Biochemist: How does an antibody grip a surface where acidic and basic side chains crowd around small nonpolar patches and exposed backbone? That is the problem on this thioredoxin domain-containing protein from Thermotogae.

The target sequence is: MKEITLRELREVTGLVLVDFFSPGCGVCTAIETKLVAVEKDFPSWKFFKINTVENPAVASEYSVFTVPTIVVQTDGREQKRWSRYFSLEDVIEFLHEIDETEG

The starting Fv is: VH: QVQLVQSGAEVKKPGASVKVSCKASGYTFTDYAIHWVRQAPGQGLEWMGYIYPYDGGTKYNEKFKGKATMTSDTSASTAYMELSSLRSDDTAVYYCARSSERTGSSFAYWGQGTTVTVSS VL: DIVMTQSPSTLSASVGDRVTITCKASQSIGKSLAWYQQKPGKAPKLLISDASRLQSGVPSRFSGSGSGTEFTLTISSLQPDDFATYFCQQLFLLPLTFGQGTKLEIK

Computed backbone of the complex, before any changes:
């Protein structure tokens, strides 16, 4: 998954899933590994990761207070987020729901 | 059929303003952003910004902030772009465009273009 | 801003030729690239999305390839209708930016 900065995230277009992580977070590593596999099934989507330690403004700008946090956005507009304790299957189901509404 | 029909050509003097319209049909107007693209004579294409009619949200290319103002009228399924303080280098064809998909995609649908000529 | 550089700026070719136009991005854009065709006095027409996905109704002689920073539009056997100007566009970051264009002319 491509690592980007918070500045870059503000300008990214299209269908976006962003994974907020910190170094040394084992759950974050497990989530990232699964997301790499999921990305192959969603070629229209841009999957990114943001290092919360290197981007301290994530709390004030994106309300990211815990890791892992996954945010789904479309053209810079947040659609849904998941924090800390969640099923990746719920995330995948939501990506399919967004795809079904694309015209 | 998705269609974008723009207002007719305009001839303006320097310092004037112009408001170009883009009437959409054949789809749900509020579901898609309307982008504006300019093409100066003999030149390439420049993205100016977009408006999302659902909530009126806009994003501008920094180059055109203060020059262009994008609005929409959802009851008329029409997007507008106003250019202010016109100069001769604002002479161009202005296109409206809609993406293929609801979210961030290539421009599959284009208006026919509106020629704006700024001359003394 | 992401700068898109096309080459060549002008290309002379004959009907039946294989034609290749390239587009280079100043930074990686993944596959977030489109190709357009424009004829004089007309709006651009979308040919290719996502670097390689052919738009519905576009002839199969058109193909796109590439990812990251380097992209190619290929016309396998040039037809009279294909003489036009071609633009690439990145859709990765705002502001959206186009290449400067490649004019394809009759030799």
């Amino acid at each position: 998954m491509k690592e980007i900065t918070l500045r870059e995230l503000r300008e990214v277009t299209g269908l976006v899933l962003v994974d907020f992580f910190s170094p040394g977070c084992g759950v974050c590593t497990a989530i990232e590994t699964k997301l790499v596999a999921v990305e192959k099934d969603f070629p229209s989507w841009k999957f990114f990761k943001i290092n919360t330690v290197e981007n301290p403004a994530v709390a004030s700008e994106y309300s990211v207070f815990t890791v892992p946090t996954i945010v789904v956005q479309t053209d810079g507009r947040e659609q849904k987020r998941w924090s800390r304790y969640f099923s990746l299957e719920d995330v995948i189901e939501f990506l399919h729901e967004i795809d079904e509404t694309e015209g | 059929q998705v269609q974008l029909v723009q207002s007719g050509a305009e001839v303006k003097k320097p310092g004037a303003s112009v408001k170009v319209s883009c009437k959409a049909s054949g789809y749900t107007f509020t579901d898609y952003a309307i982008h504006w693209v300019r093409q100066a004579p003999g030149q390439g294409l420049e993205w100016m910004g977009y408006i999302y009619p659902y909530d009126g949200g806009t994003k501008y290319n920094e180059k055109f902030k203060g020059k262009a103002t994008m609005t929409s009228d959802t009851s008329a399924s029409t997007a507008y772009m106003e250019l202010s303080s016109l100069r001769s280098d604002d002479t161009a064809v202005y296109y409206c465009a809609r993406s293929s998909e609801r979210t961030g995609s290539s421009f599959a649908y284009w208006g026919q273009g509106t020629t704006v000529t700024v001359s003394s | 801003d992401i700068v898109m550089t096309q080459s060549p700026s002008t290309l002379s070719a004959s009907v039946g030729d294989r034609v290749t136009i390239t587009c280079k991005a100043s930074q990686s854009i993944g596959k977030s690239l489109a190709w357009y065709q424009q004829k004089p006095g007309k709006a651009p027409k979308l040919l290719i999305s996502d670097a390689s996905r052919l738009q519905s109704g576009v002839p199969s002689r058109f193909s796109g390839s590439g990812s990251g920073t380097e992209f190619t539009l290929t016309i396998s056997s040039l037809q009279p209708d294909d003489f036009a100007t071609y633009f690439c566009q990145q859709l990765f970051l705002l502001p959206l930016t186009f290449g400067q264009g490649t004019k394809l002319e009759i030799k």

Structural biologist: Every structure and outcome here is a computed prediction, untested by experiment. Numbering is sequential along each chain, with no antibody scheme. Binder residues carry VH or VL, and all others belong to the target. Each design is built on and compared with the template, the best design so far.

Biochemist: What does VL L93N do?

Structural biologist: It underperforms badly in silico. VL L93, in CDR-L3, rests against E11 and V12, whereas the asparagine variant cannot be placed reliably on the target. The two side chains are similar in size, so this patch probably favors a nonpolar cover over an amide that is costly to strip of water.

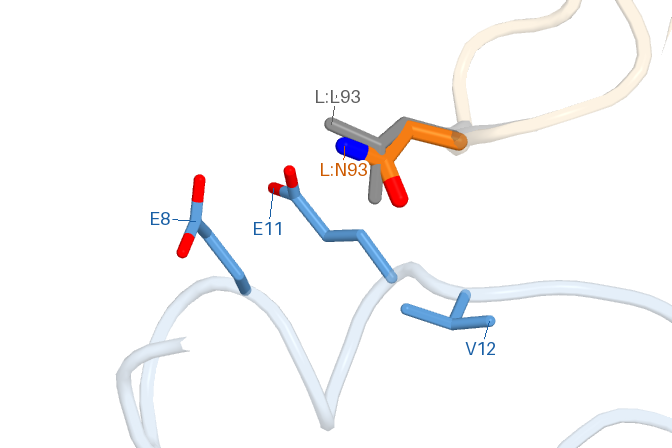
VL L93N is overlaid on the template's pose near E8, E11 and V12, with the old side chain gray, the new one orange and target residues blue. Here and below, any dashes link polar atoms that lie close in one sampled model; the text goes by what most predictions agree on, which may be fewer bonds.

Biochemist: And VH D55G + VL L91F?

Structural biologist: The pair falls far below the template in silico. VH D55 in CDR-H2 forms a salt bridge with R77, and the VL L91 backbone hydrogen-bonds to T13 and K46. The variant has no dependable pose. Glycine removes the charge and phenylalanine may crowd CDR-L3, but their effects cannot be separated.

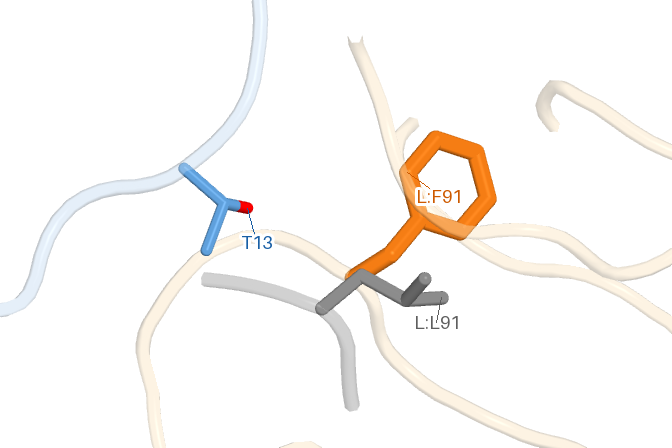
VL L91F is shown beside target T13.

Biochemist: How about VH R102K + VL F92L?

Structural biologist: It performs about the same, so the template stays. In CDR-H3, lysine keeps arginine's backbone hydrogen bond to target E102, lies against that residue and bonds to the T101 backbone. Leucine, like phenylalanine, touches K46 and F48 and pairs its backbone with that of T13. Both edits appear to preserve the relevant chemistry.

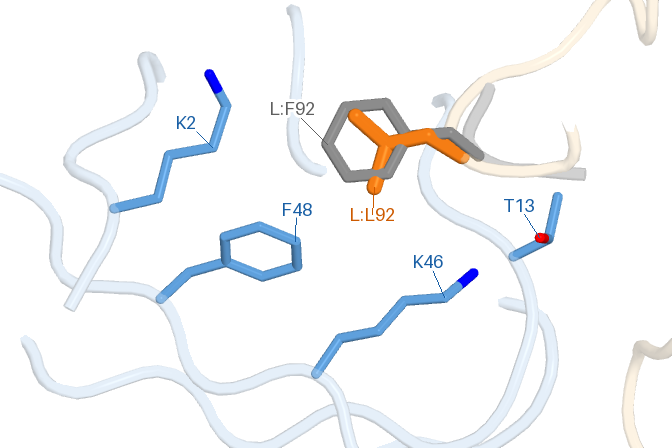
VL F92L appears with target K2, T13, K46 and F48.

Biochemist: What happens with VH Y32W + VL S32G?

Structural biologist: In silico, it underperforms by a wide margin. VH Y32 in CDR-H1 only grazes G103, as VL S32 in CDR-L1 does K46, yet no convincing complex emerges after the edits. Such faint contacts don't explain the loss, though added bulk or a looser loop might.

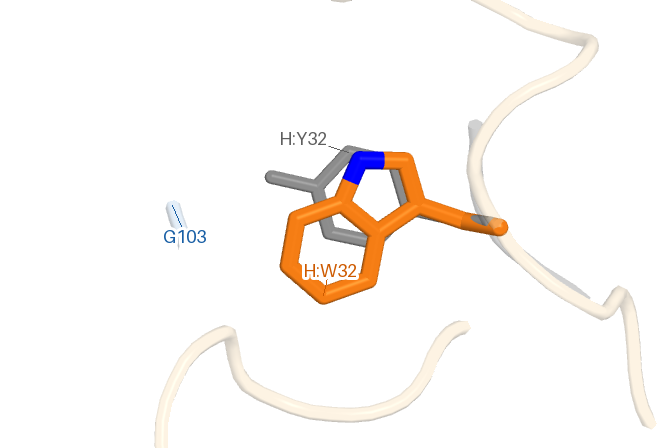
VH Y32W is overlaid on the template's pose near target G103.

Biochemist: What about VH A33Y + VH E101R?

Structural biologist: This design outperforms the template in silico and replaces it, carrying both edits forward. VH A33 has no steady partner, while tyrosine reaches D75. VH E101 holds a negative charge near target E102, and arginine removes that pairing while hydrogen-bonding to S44. Added packing, relief of repulsion or both could account for the gain.

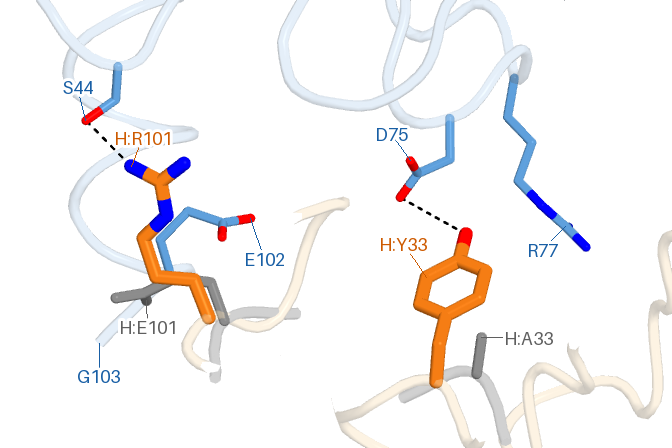
VH A33Y + VH E101R is shown among target S44, D75, R77, E102 and G103.

Biochemist: From there, what does VH R102D + VL F92W give?

Structural biologist: It underperforms severely in silico. In this template, VH R102 lies against T101 and E102 and hydrogen-bonds to both, while VL F92 covers K46 and F48. The variant finds no reliable placement. Aspartate may repel E102, and tryptophan may be too large for its patch.

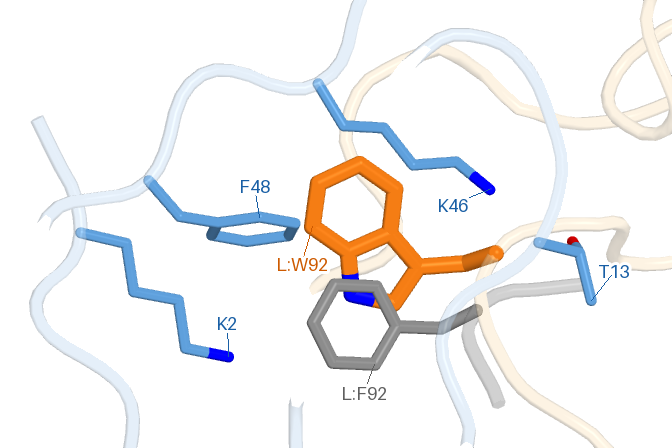
VL F92W is drawn with target K2, T13, K46 and F48.

Biochemist: And VH Y33A + VL F92L?

Structural biologist: That comes out roughly level, and neither edit is kept. Alanine gives up the D75 contact. Leucine retains phenylalanine's partners and adds K2, while VL D50 gains a hydrogen bond to S44. This hints that VH E101R matters more than VH A33Y, although the leucine could be masking a loss.

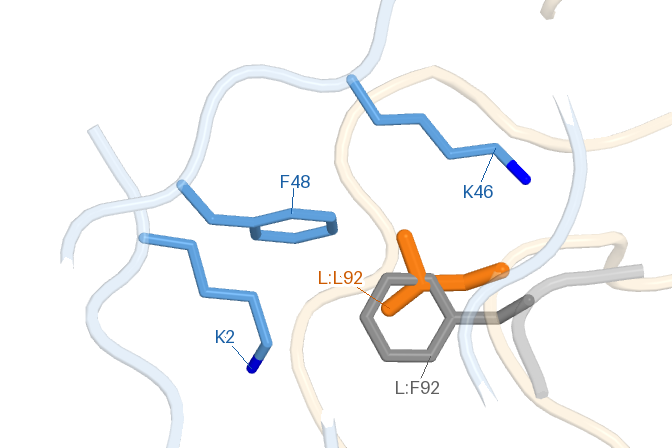
VL F92L is shown near target K2, K46 and F48.

Biochemist: How does VH R102S fare?

Structural biologist: This single edit underperforms heavily in silico. Serine merely brushes S44 and E102, losing arginine's hold on T101 and E102. Next door, VH T103 loses its packing with L15 and T74 and its backbone bond to E102. New hydrogen bonds from VH Y33, VH S100 and VH R101 don't compensate. Given the earlier lysine result, a long, positive side chain seems to help seat this loop.

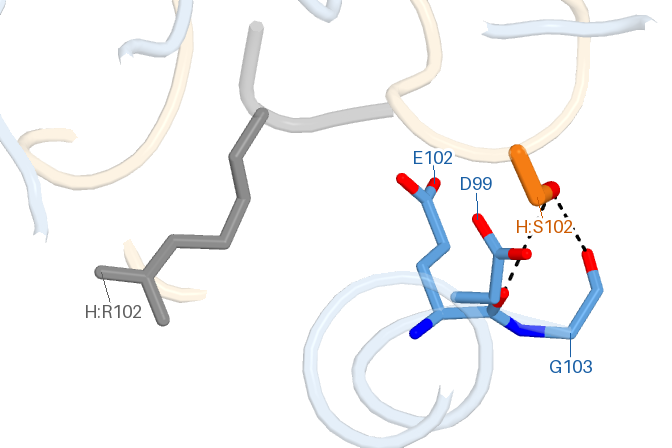
VH R102S appears near target D99, E102 and G103, with the template overlaid on the variant's pose.

Biochemist: What comes of VH Y52D + VL F92N?

Structural biologist: The design trails the template by a long way in silico. It removes two aromatic contacts, VH Y52 against R77 and VL F92 against K46 and F48, and yields no trustworthy pose. Losing packing in both chains is a plausible cause, with neither edit singled out.

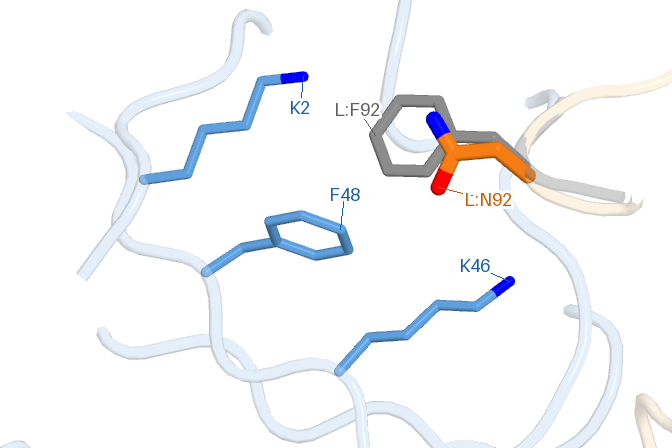
VL F92N is drawn beside target K2, K46 and F48.

Biochemist: And VH Y52D + VL L91V?

Structural biologist: It underperforms in silico. Aspartate trades tyrosine's packing against R77 for a salt bridge, and valine keeps leucine's backbone bonds to T13 and K46. Since VH D55 already offers R77 a charge, a second acid may be worth less than a ring, though valine could also contribute.

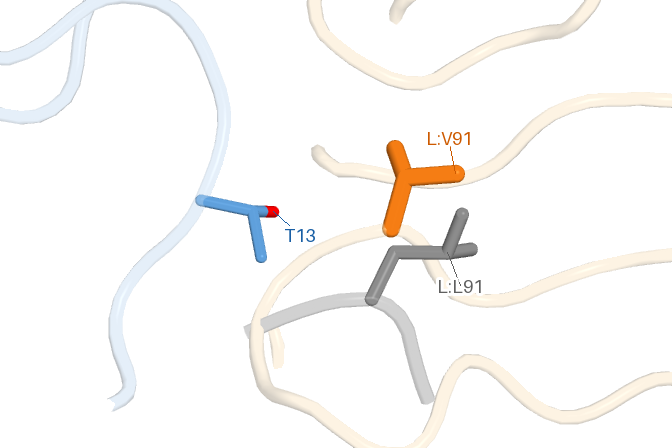
VL L91V is shown next to target T13.

Biochemist: What is the result of VL L93D + VL L94N?

Structural biologist: In silico, it underperforms sharply. VL L93 covers E11 and V12, while VL L94 touches T13 and makes a backbone-to-backbone bond with E11. With both polar, no credible pose remains. That agrees with VL L93N, and aspartate may also repel E11.

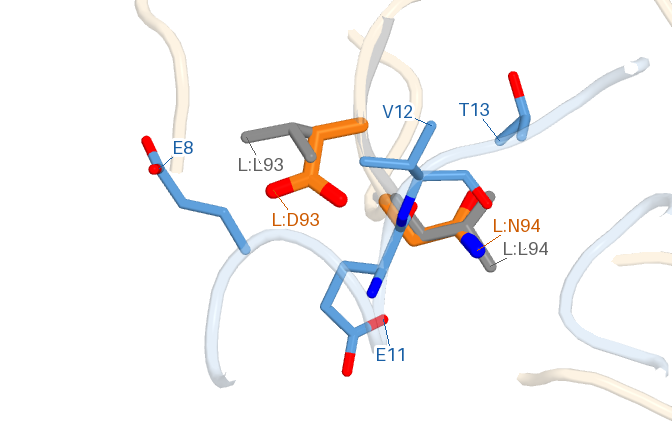
VL L93D + VL L94N is overlaid on the template's pose by target E8, E11, V12 and T13.

Biochemist: How about VH T103H + VL F92D?

Structural biologist: It roughly matches the template, which stays. Histidine keeps threonine's contacts with G14, L15, T74 and E102, adding packing against D75 and E102 and a hydrogen bond to T74. Aspartate gives up phenylalanine's packing and T13 bond, but gains a salt bridge with K2 and a backbone bond to K46. The VL S28 backbone also bonds to K2. The edits may each be neutral, or may offset one another.

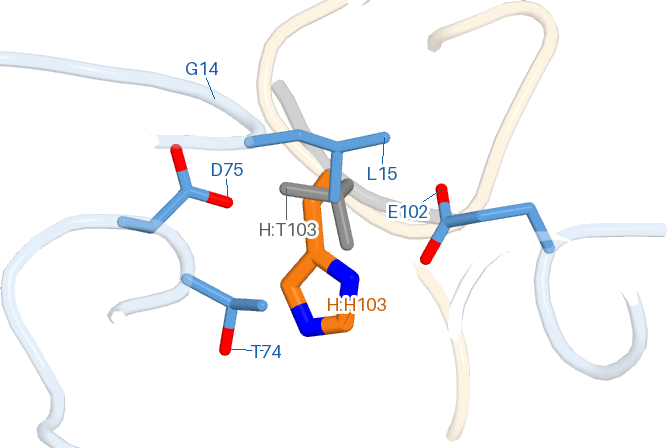
VH T103H appears among target G14, L15, T74, D75 and E102.

Biochemist: What does VH R101E + VH R102N do?

Structural biologist: It greatly underperforms in silico. The template's arginines engage S44, T101 and E102, and without them the binder's placement is uncertain. Removing two positive charges and restoring an acid probably leaves CDR-H3 poorly matched to the target's acidic C-terminal end.

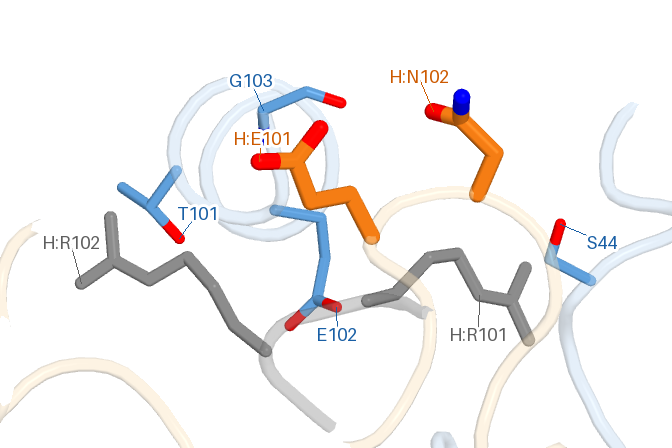
VH R101E + VH R102N is overlaid on the template's pose near target S44, T101, E102 and G103.

Biochemist: And VH Y50H + VL S32I?

Structural biologist: This pair underperforms in silico. VH Y50 skims D75, and histidine only skims T13. Isoleucine settles against S44 and K46, where serine hardly reaches K46. Contacts with E102, D75 and K2 appear elsewhere, but VL L91 and VL F92 lose their backbone bonds to T13, and VH R102 loses its bond to T101. The interface may shift at those bonds' expense.

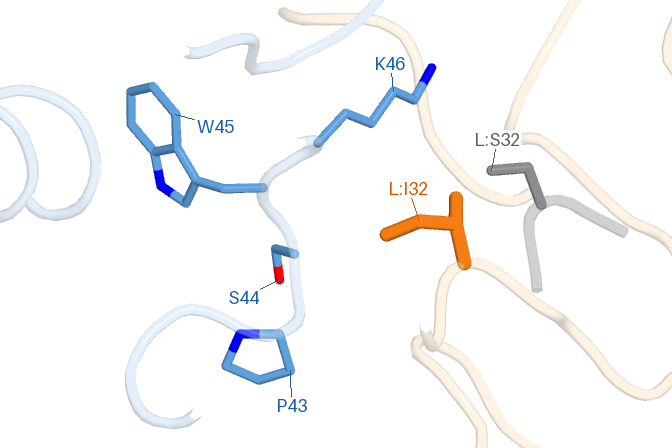
VL S32I is drawn with target P43, S44, W45 and K46.

Biochemist: What about VL L91T?

Structural biologist: It outperforms the template in silico and is kept. Threonine retains the backbone bond to T13 but drops the one to K46, so local contacts don't explain the gain. Elsewhere, salt bridges form from VH K59 to E11 and from VH R101 to E102, while VH R102 loses its backbone bond to E102. Perhaps a small polar residue lets the chains settle differently. The similarly shaped valine appears only alongside VH Y52D, which prevents a clean comparison.

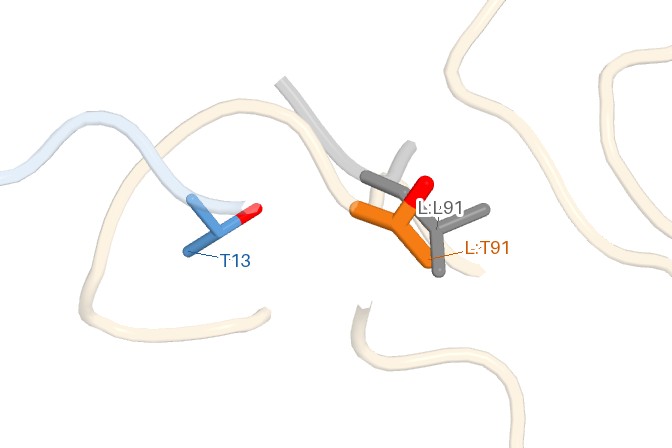
VL L91T is shown beside target T13.

Biochemist: Which design is best overall?

Structural biologist: The one carrying VH A33Y + VH E101R + VL L91T. It far outperforms the start in silico, with moderate confidence in its predicted interface.

Its sequence is: VH: QVQLVQSGAEVKKPGASVKVSCKASGYTFTDYYIHWVRQAPGQGLEWMGYIYPYDGGTKYNEKFKGKATMTSDTSASTAYMELSSLRSDDTAVYYCARSSRRTGSSFAYWGQGTTVTVSS VL: DIVMTQSPSTLSASVGDRVTITCKASQSIGKSLAWYQQKPGKAPKLLISDASRLQSGVPSRFSGSGSGTEFTLTISSLQPDDFATYFCQQTFLLPLTFGQGTKLEIK

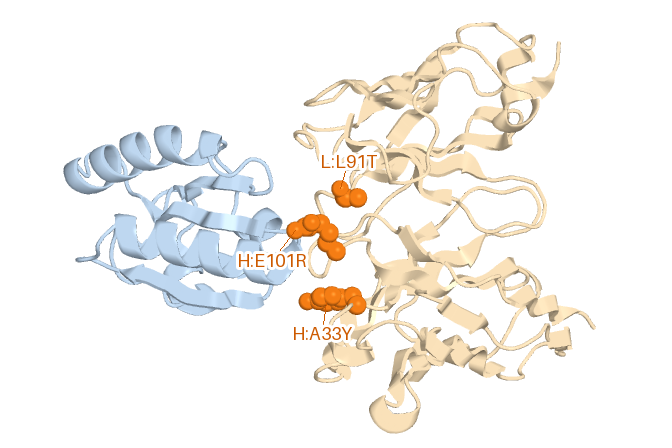
The whole complex shows the target pale blue and the binder pale orange, with the side chains of VH A33Y + VH E101R + VL L91T as orange spheres.

Biochemist: So what does this target want from a binder?

Structural biologist: The predictions favor a CDR-L3 whose backbone bonds to E11 and T13, with threonine at VL 91 and leucines at VL 93 and VL 94 covering that stretch. VL 92 is more permissive: phenylalanine or leucine covers K46 and F48, and aspartate holds level alongside VH T103H.

In CDR-H3, they favor long, positive side chains at VH 101 and VH 102 near the acidic end, VH T103 against G14, L15 and T74, and the VH G104 backbone bonded to D75. VH Y33, VH Y52 and VH D55 surround R77 with a hydrogen bond, a ring and an opposite charge, while VH K59 pairs with E11.

The clearest things to avoid are asparagine at VL 93 and serine at VH 102. Paired edits also argue, less directly, against acids at VH 101 or VH 102, and against taking the ring or the charge away from R77.